Biochemist: The target is the phenol hydroxylase small component from Sulfolobaceae, possibly just one domain of it: MAEVIKSIMRKFPLGVAIVTTNWKGELVGMTVNTFNSLSLNPPLVSFFADRMKGNDIPYKESKYFVVNFTDNEELFNIFALKPVKERFREIKYKEGIGGCPILYDSYAYIEAKLYDTIDVGDHSIIVGEVIDGYQIRDNFTPLVYMNRKYYKLSSL

The starting minibinder is: NVEIIEEYIEDLEDDLAEAQYNLAVALKDVKEKGYVPEYQVEYIARQKNYIKYLKKEIKEAKKRLEEEKARRARQ

The two are predicted to dock like this:
Amino acid sequence: MAEVIKSIMRKFPLGVAIVTTNWKGELVGMTVNTFNSLSLNPPLVSFFADRMKGNDIPYKESKYFVVNFTDNEELFNIFALKPVKERFREIKYKEGIGGCPILYDSYAYIEAKLYDTIDVGDHSIIVGEVIDGYQIRDNFTPLVYMNRKYYKLSSL
Amino acid sequence: NVEIIEEYIEDLEDDLAEAQYNLAVALKDVKEKGYVPEYQVEYIARQKNYIKYLKKEIKEAKKRLEEEKARRARQ
């Protein structure tokens, strides 16, 4: 049944973001296609972290995280495909809330405080309370993830 | 569905290679330090269990693939 879910979901177009944190002095980040707004009052956002891979651990054990919005496909590939310890080696970033990296190439970012975590099956839902949000630039080309590729949008 | 099972196996094999590499990197760091950092104890355990799961799932998926190929050949 897992193979059928993966086959169907591969063709479902998804937004992408990069979630980053400072885990006990280690910079951690990963590309997610599960980021979403959860609540407006209180202001909450969420994403899913794979518990089998241990991707949940840094976010559960850190007070804050940053959600980075970028239109740079290379950054998405770095934070999805490179080994975790090597992802920040050649990446420009600045320090955000709690020492969480804000990626230089972001067109917007959200600074969040860990609000709750919920374990469901082989994943955790990581919930953050929005502390602050910034729109850095208005000129960007949003990307959609589908079929293991990134696509630009075209209006109807 | 032969093609769906083939694609699933390919994904699992990519995941296995990644997990084996991540574990190797973590273990090299431990060897260089001479101890297991507290923040890596659970991560290393998760990687070891994940690798075990992936190897089992690949084996089972390959069995399903062969059964499906045999079934398709009879049609």

Structural biologist: Every structure and outcome here comes from a computed prediction, with nothing measured in the lab.

Biochemist: What does L23F do in the binder's first helix?

Structural biologist: L23 has no lasting contact with the target. With the mutation, predicted binding is improved, and this design becomes the running best. F23 makes no lasting contact either, so the effect is probably indirect. Binder D15, V25 and Q40 gain contacts with target K6, P83 and E26, respectively, while binder Y21 loses its hydrogen bond to target E86.

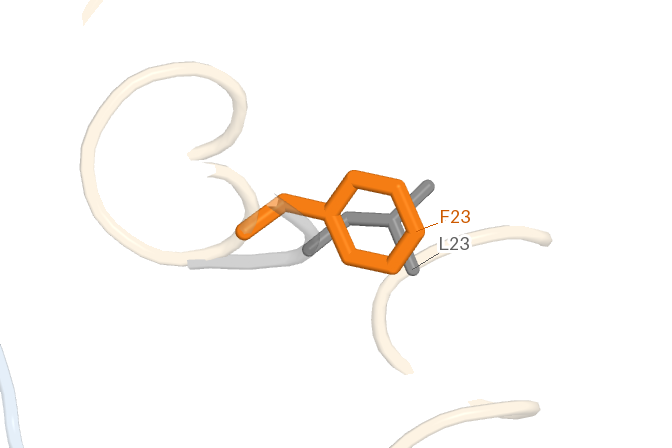
L23F, with no target residue near enough to draw; close-ups show old side chains in gray, new ones in orange and target residues in blue. Dashes in these pictures mark polar contacts in a single prediction; some don't hold up in repeat predictions, and the text doesn't count them.

Biochemist: And E42I, in the second helix?

Structural biologist: E42 rests against target I57. Predicted affinity decreases sharply, so E42 stays. Isoleucine still meets I57, but binder Q47 loses its hydrogen bond to the backbone of target K53. The helix may sit differently, though the contacts hardly explain so large an effect.

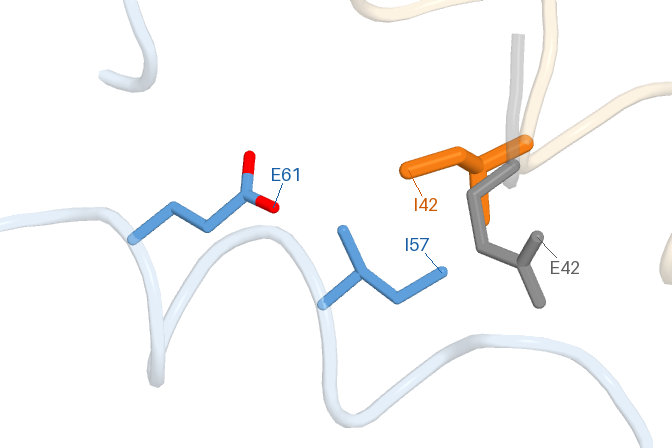
E42I with target I57 and E61.

Biochemist: What about E18I?

Structural biologist: E18, in the first helix, only grazes target A80 and L81. The mutation is computed to be favorable and joins L23F in the running best. I18 merely brushes L81, so the gain may come from removing a charge beside nonpolar residues.

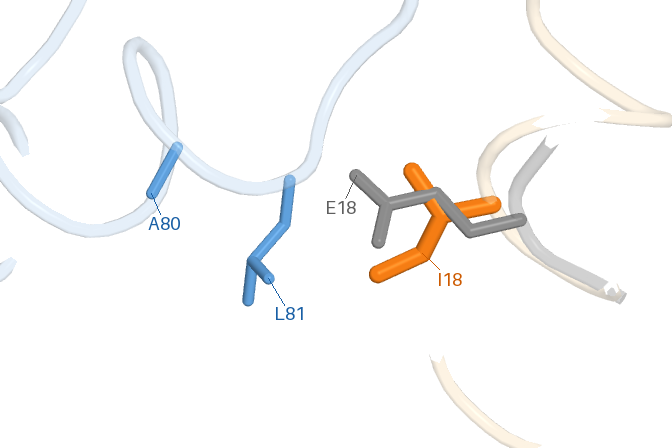
E18I with target A80 and L81.

Biochemist: What happens with I4V?

Structural biologist: I4, near the binder's N-terminus, lies against target E3 and S7. Predicted binding is unchanged, and I4 stays. Valine reaches both residues, so the extra carbon seems dispensable.

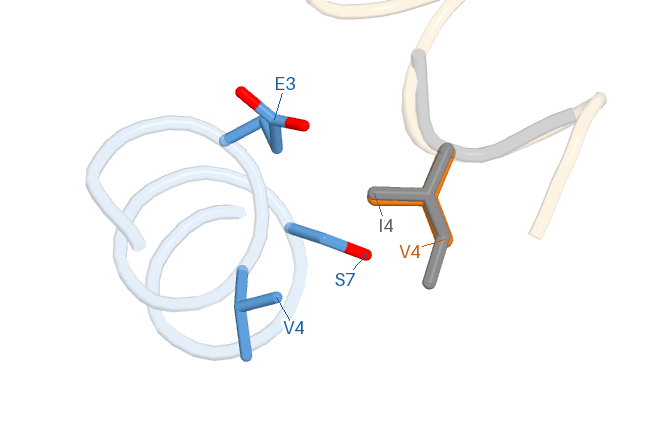
I4V with target E3, V4 and S7.

Biochemist: How do Y21D and A26L fare together?

Structural biologist: In the first helix, Y21 leans on target P83, and A26 scarcely reaches target K85. Predicted affinity increases, and both mutations enter the running best. D21 largely lets go of P83, but L26 settles against K85, and binder I18 now sits against target L81. Leucine may cover the lysine's hydrocarbon stem, though neither mutation can be credited alone.

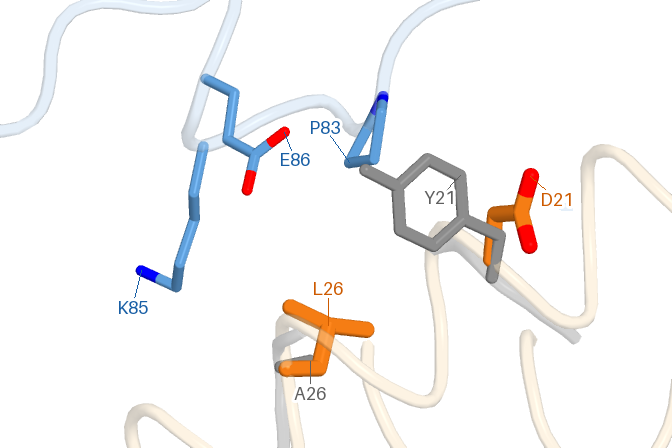
Y21D and A26L with target P83, K85 and E86.

Biochemist: What comes of R46E with R64H?

Structural biologist: Both are in the second helix. R46 forms a salt bridge with target D56, hydrogen-bonds to the R51 backbone and lies against G54 and I57. R64 pairs with target E3. Predicted binding is reduced, so neither mutation is kept. E46 retains only G54, and H64 just skims E3. Binder Y43 picks up target I57, and binder E42 ends up near the like-charged target E61. Losing the salt bridges could explain the drop, but this design cannot separate them.

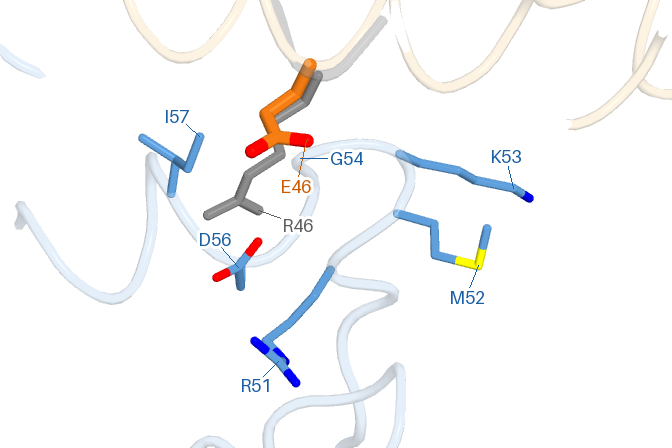
R46E with target R51, M52, K53, G54, D56 and I57.

Biochemist: And E7D with V25I, back in the first helix?

Structural biologist: E7 has only glancing contact with target S7 and R10, while V25 rests on target P83 and E86. The pair is computed to be neutral and is left out. D7 forms a salt bridge with R10 and I25 keeps valine's partners, so an added salt bridge need not bring a gain.

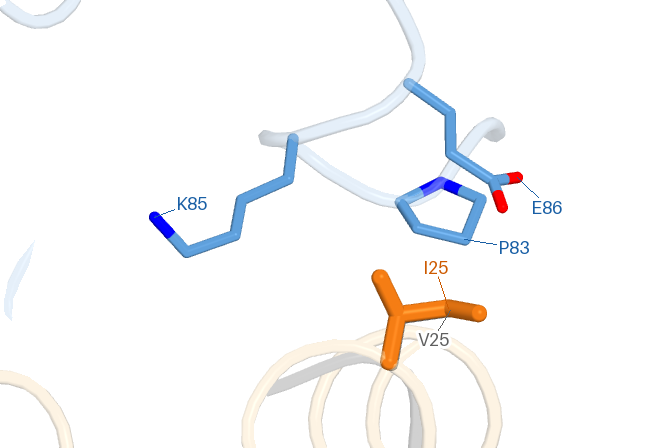
V25I with target P83, K85 and E86.

Biochemist: What does Y8H do?

Structural biologist: Y8, in the first helix, lies across target E3 and K6. Predicted affinity holds steady, and tyrosine stays. The smaller histidine ring touches only E3, suggesting that the K6 contact adds little.

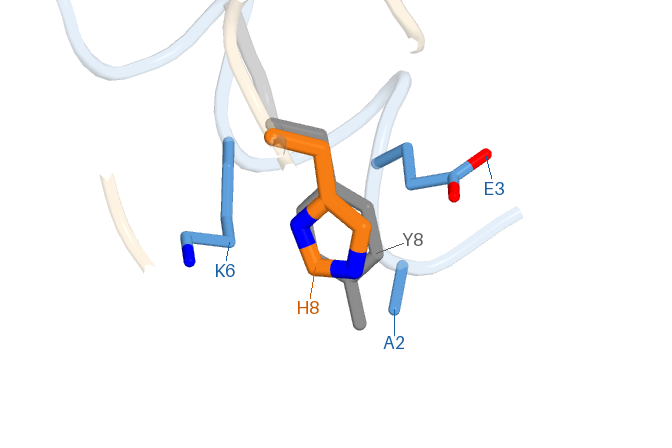
Y8H with target A2, E3 and K6.

Biochemist: How about D14N?

Structural biologist: D14, further along that helix, makes a salt bridge with target R148. Predicted binding is unchanged, and the running best stands. The uncharged asparagine has no persistent partner, so that bridge looks expendable, perhaps because binder D11 also pairs with R148.

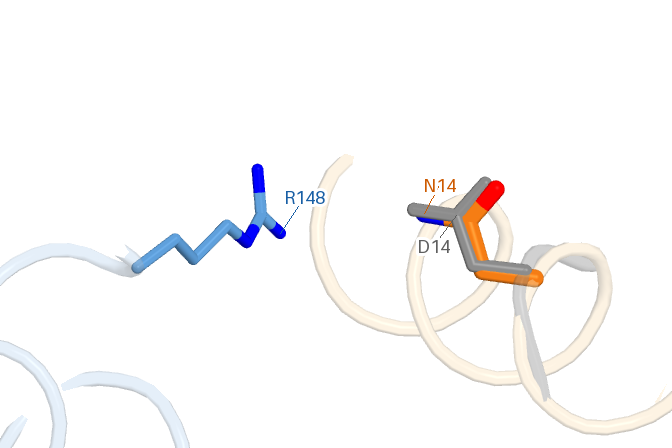
D14N with target R148.

Biochemist: What about I4R with E42L?

Structural biologist: I4 contacts target E3 and S7, and E42 contacts target I57. Together the mutations are computed to be neutral, and neither is adopted. R4 keeps both partners and adds target V4, while L42 stays on I57. Lost charge alone is thus a doubtful explanation for E42I. Leucine may suit the helix better than beta-branched isoleucine, but R4 and the intervening mutations cloud the comparison.

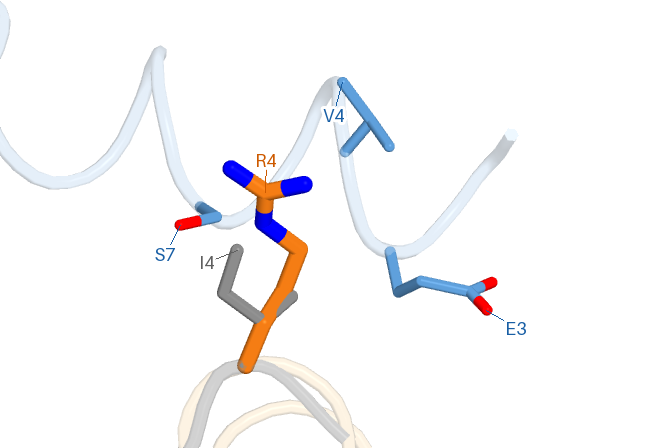
I4R with target E3, V4 and S7.

Biochemist: And reversing a charge with D14R?

Structural biologist: D14 is paired with target R148. Predicted affinity stays about level, so D14 remains. R14 finds no stable partner, but binder E10 now bridges to R148. Neighboring acids can apparently cover for one another here.

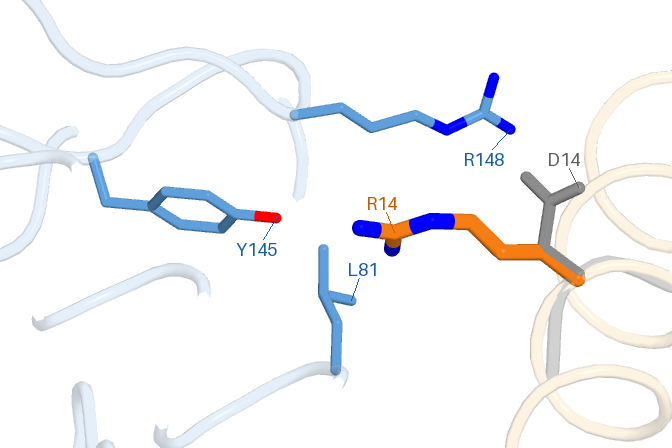
D14R with target L81, Y145 and R148.

Biochemist: What happens with I18A?

Structural biologist: I18 sits against target L81. Predicted binding is unchanged, and I18 is retained. Alanine loses that contact, which supports the idea that E18I helps mainly by removing glutamate.

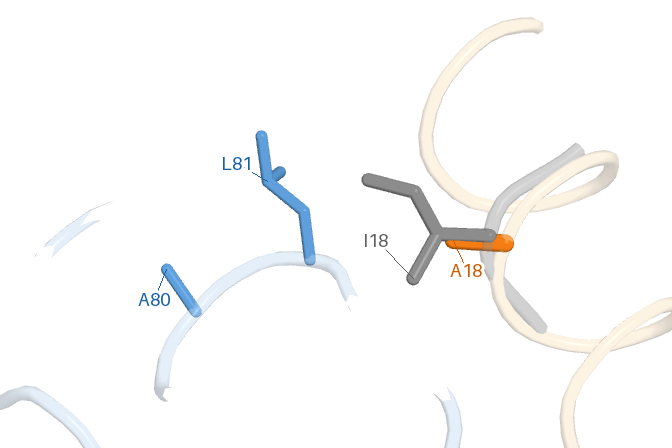
I18A with target A80 and L81.

Biochemist: How does R46D fare?

Structural biologist: R46 engages target D56, G54, I57 and the R51 backbone. The mutation is computed to be unfavorable, and arginine stays. D46 keeps only G54, and binder E42 again lies near target E61. A short acid can neither pair with D56 nor donate a hydrogen bond to the backbone, which probably accounts for the loss.

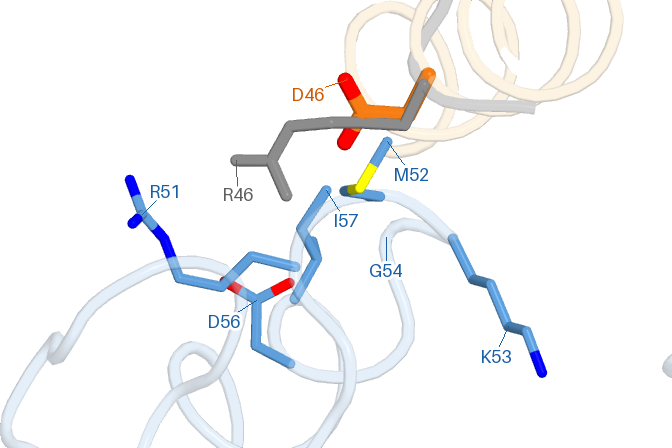
R46D with target R51, M52, K53, G54, D56 and I57.

Biochemist: And R64H alone?

Structural biologist: R64 forms a salt bridge with target E3. Predicted affinity is essentially the same, and the mutation is set aside. H64 makes no lasting contact, so the bridge seems optional, pointing to R46E as the likely cause of the earlier pair's decline.

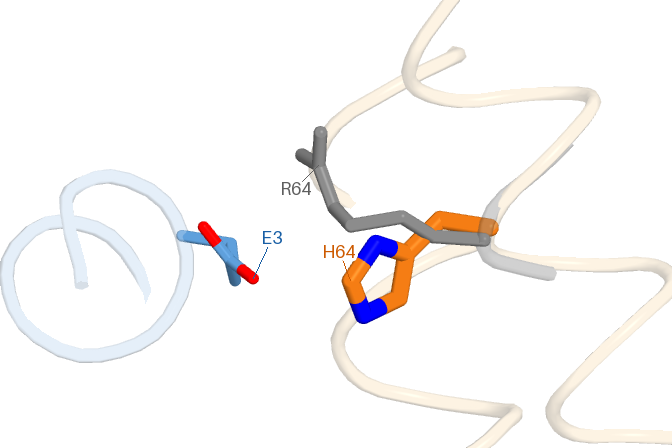
R64H with target E3.

Biochemist: What do D11T and D14E do?

Structural biologist: D11 bridges to target R10 and R148, and D14 to R148. Predicted binding is unchanged, so both aspartates remain. T11 hydrogen-bonds to R10 and E14 maintains the bridge to R148, plausibly leaving both arginines adequately partnered.

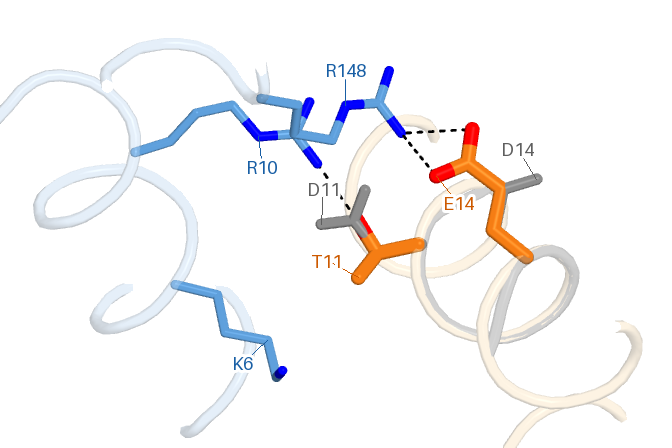
D11T and D14E with target K6, R10 and R148.

Biochemist: What about Y39R with R46Q?

Structural biologist: Y39, in the second helix, lies on target W23 and K24 and hydrogen-bonds to E26. R46 holds target D56, G54, I57 and the R51 backbone. Predicted affinity decreases, and neither mutation is carried forward. R39 keeps tyrosine's partners and forms a salt bridge with E26, but approaches the positive target K85. Q46 touches M52 and hydrogen-bonds to the R51 and M52 backbones, yet loses D56, G54 and I57. Binder I18 also leaves target L81, and binder E42 nears target E61. The result fits a need for arginine at 46, though R39 may contribute.

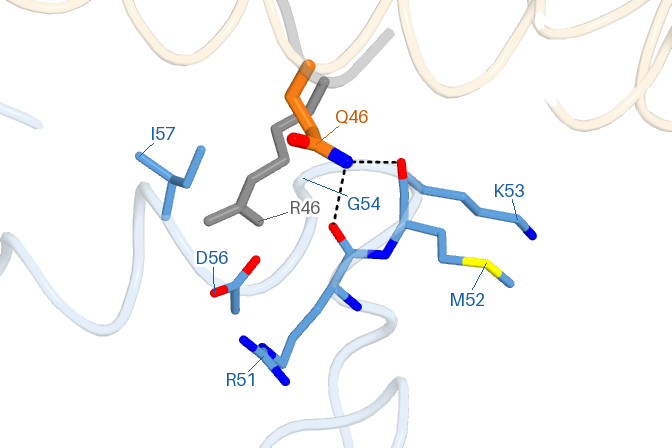
R46Q with target R51, M52, K53, G54, D56 and I57.

Biochemist: And the neighboring Q40W?

Structural biologist: Q40 only brushes target W23, E26 and K85. The mutation is computed to be neutral and is not kept. Tryptophan lies against all three plus V84 and hydrogen-bonds to E26, while binder Y43 shifts from target W23 to V84. The contacts don't explain why the broader coverage brings no gain.

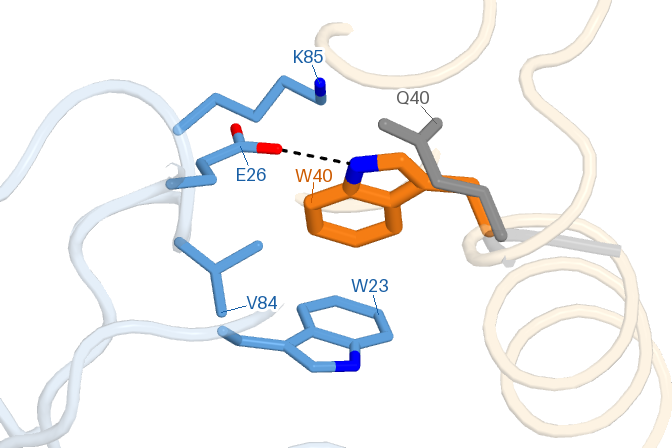
Q40W with target W23, E26, V84 and K85.

Biochemist: What comes of D15Q with Y39F?

Structural biologist: D15, in the first helix, pairs with target K6, and Y39 contacts target W23, K24 and E26. Predicted binding is unchanged, leaving the running best as it is. Q15 hardly reaches K6, and binder D11 switches to that lysine from target R10 and R148. F39 keeps all three neighbors without the hydrogen bond, and binder Q40 settles on W23. The tyrosine hydroxyl appears unnecessary in this setting.

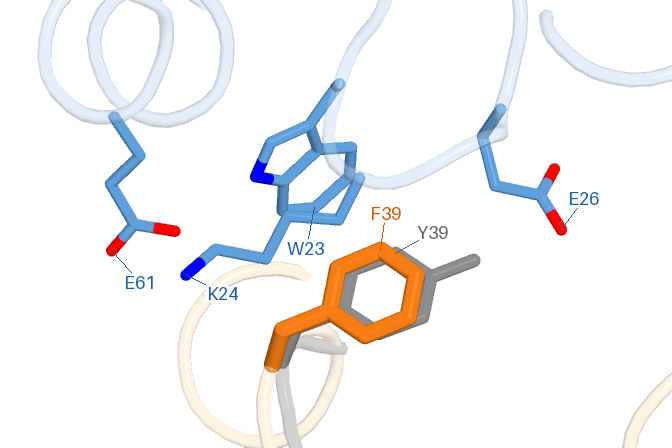
Y39F with target W23, K24, E26 and E61.

Biochemist: Which design is best overall?

Structural biologist: The one carrying E18I, Y21D, L23F and A26L. Its predicted binding is greatly improved over the start, and its interface is modelled with confidence: NVEIIEEYIEDLEDDLAIAQDNFAVLLKDVKEKGYVPEYQVEYIARQKNYIKYLKKEIKEAKKRLEEEKARRARQ

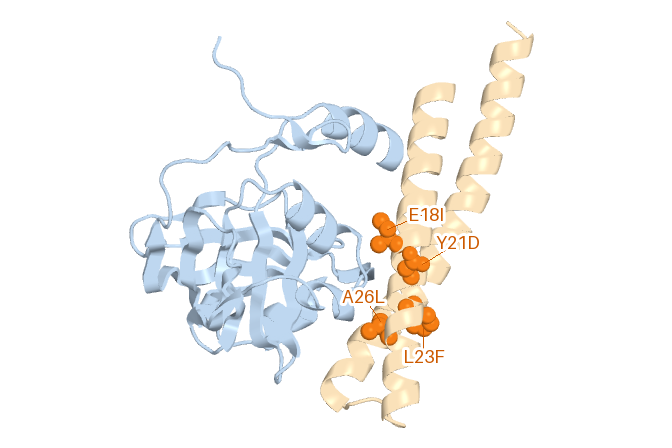
The whole final complex, with the target in pale blue, the binder in pale orange and side chains that differ from the start as orange spheres.

Biochemist: So what does this target want from a binder?

Structural biologist: Most clearly, the predictions favor arginine at binder position 46, long and positive enough to reach both target D56 and the R51 backbone. Every design replacing it has reduced predicted binding. Nearby, binder Q47, Y50 and Y53 engage target M52 and K53, though their importance is untested. An aromatic ring at binder 39 sits comfortably on target W23.

In the first helix, the predictions favor phenylalanine at 23, a nonpolar residue at 18 beside target L81, and D21 together with L26 along target P83 to K85. The binder's acids facing target K6, R10 and R148 tolerate substitution and seem able to share the work, and positions 4, 8 and 64 are forgiving too.

The choices to avoid are an acid at 46, glutamate at 18 and isoleucine at 42. Extra bulk or an extra salt bridge does not by itself ensure higher predicted affinity.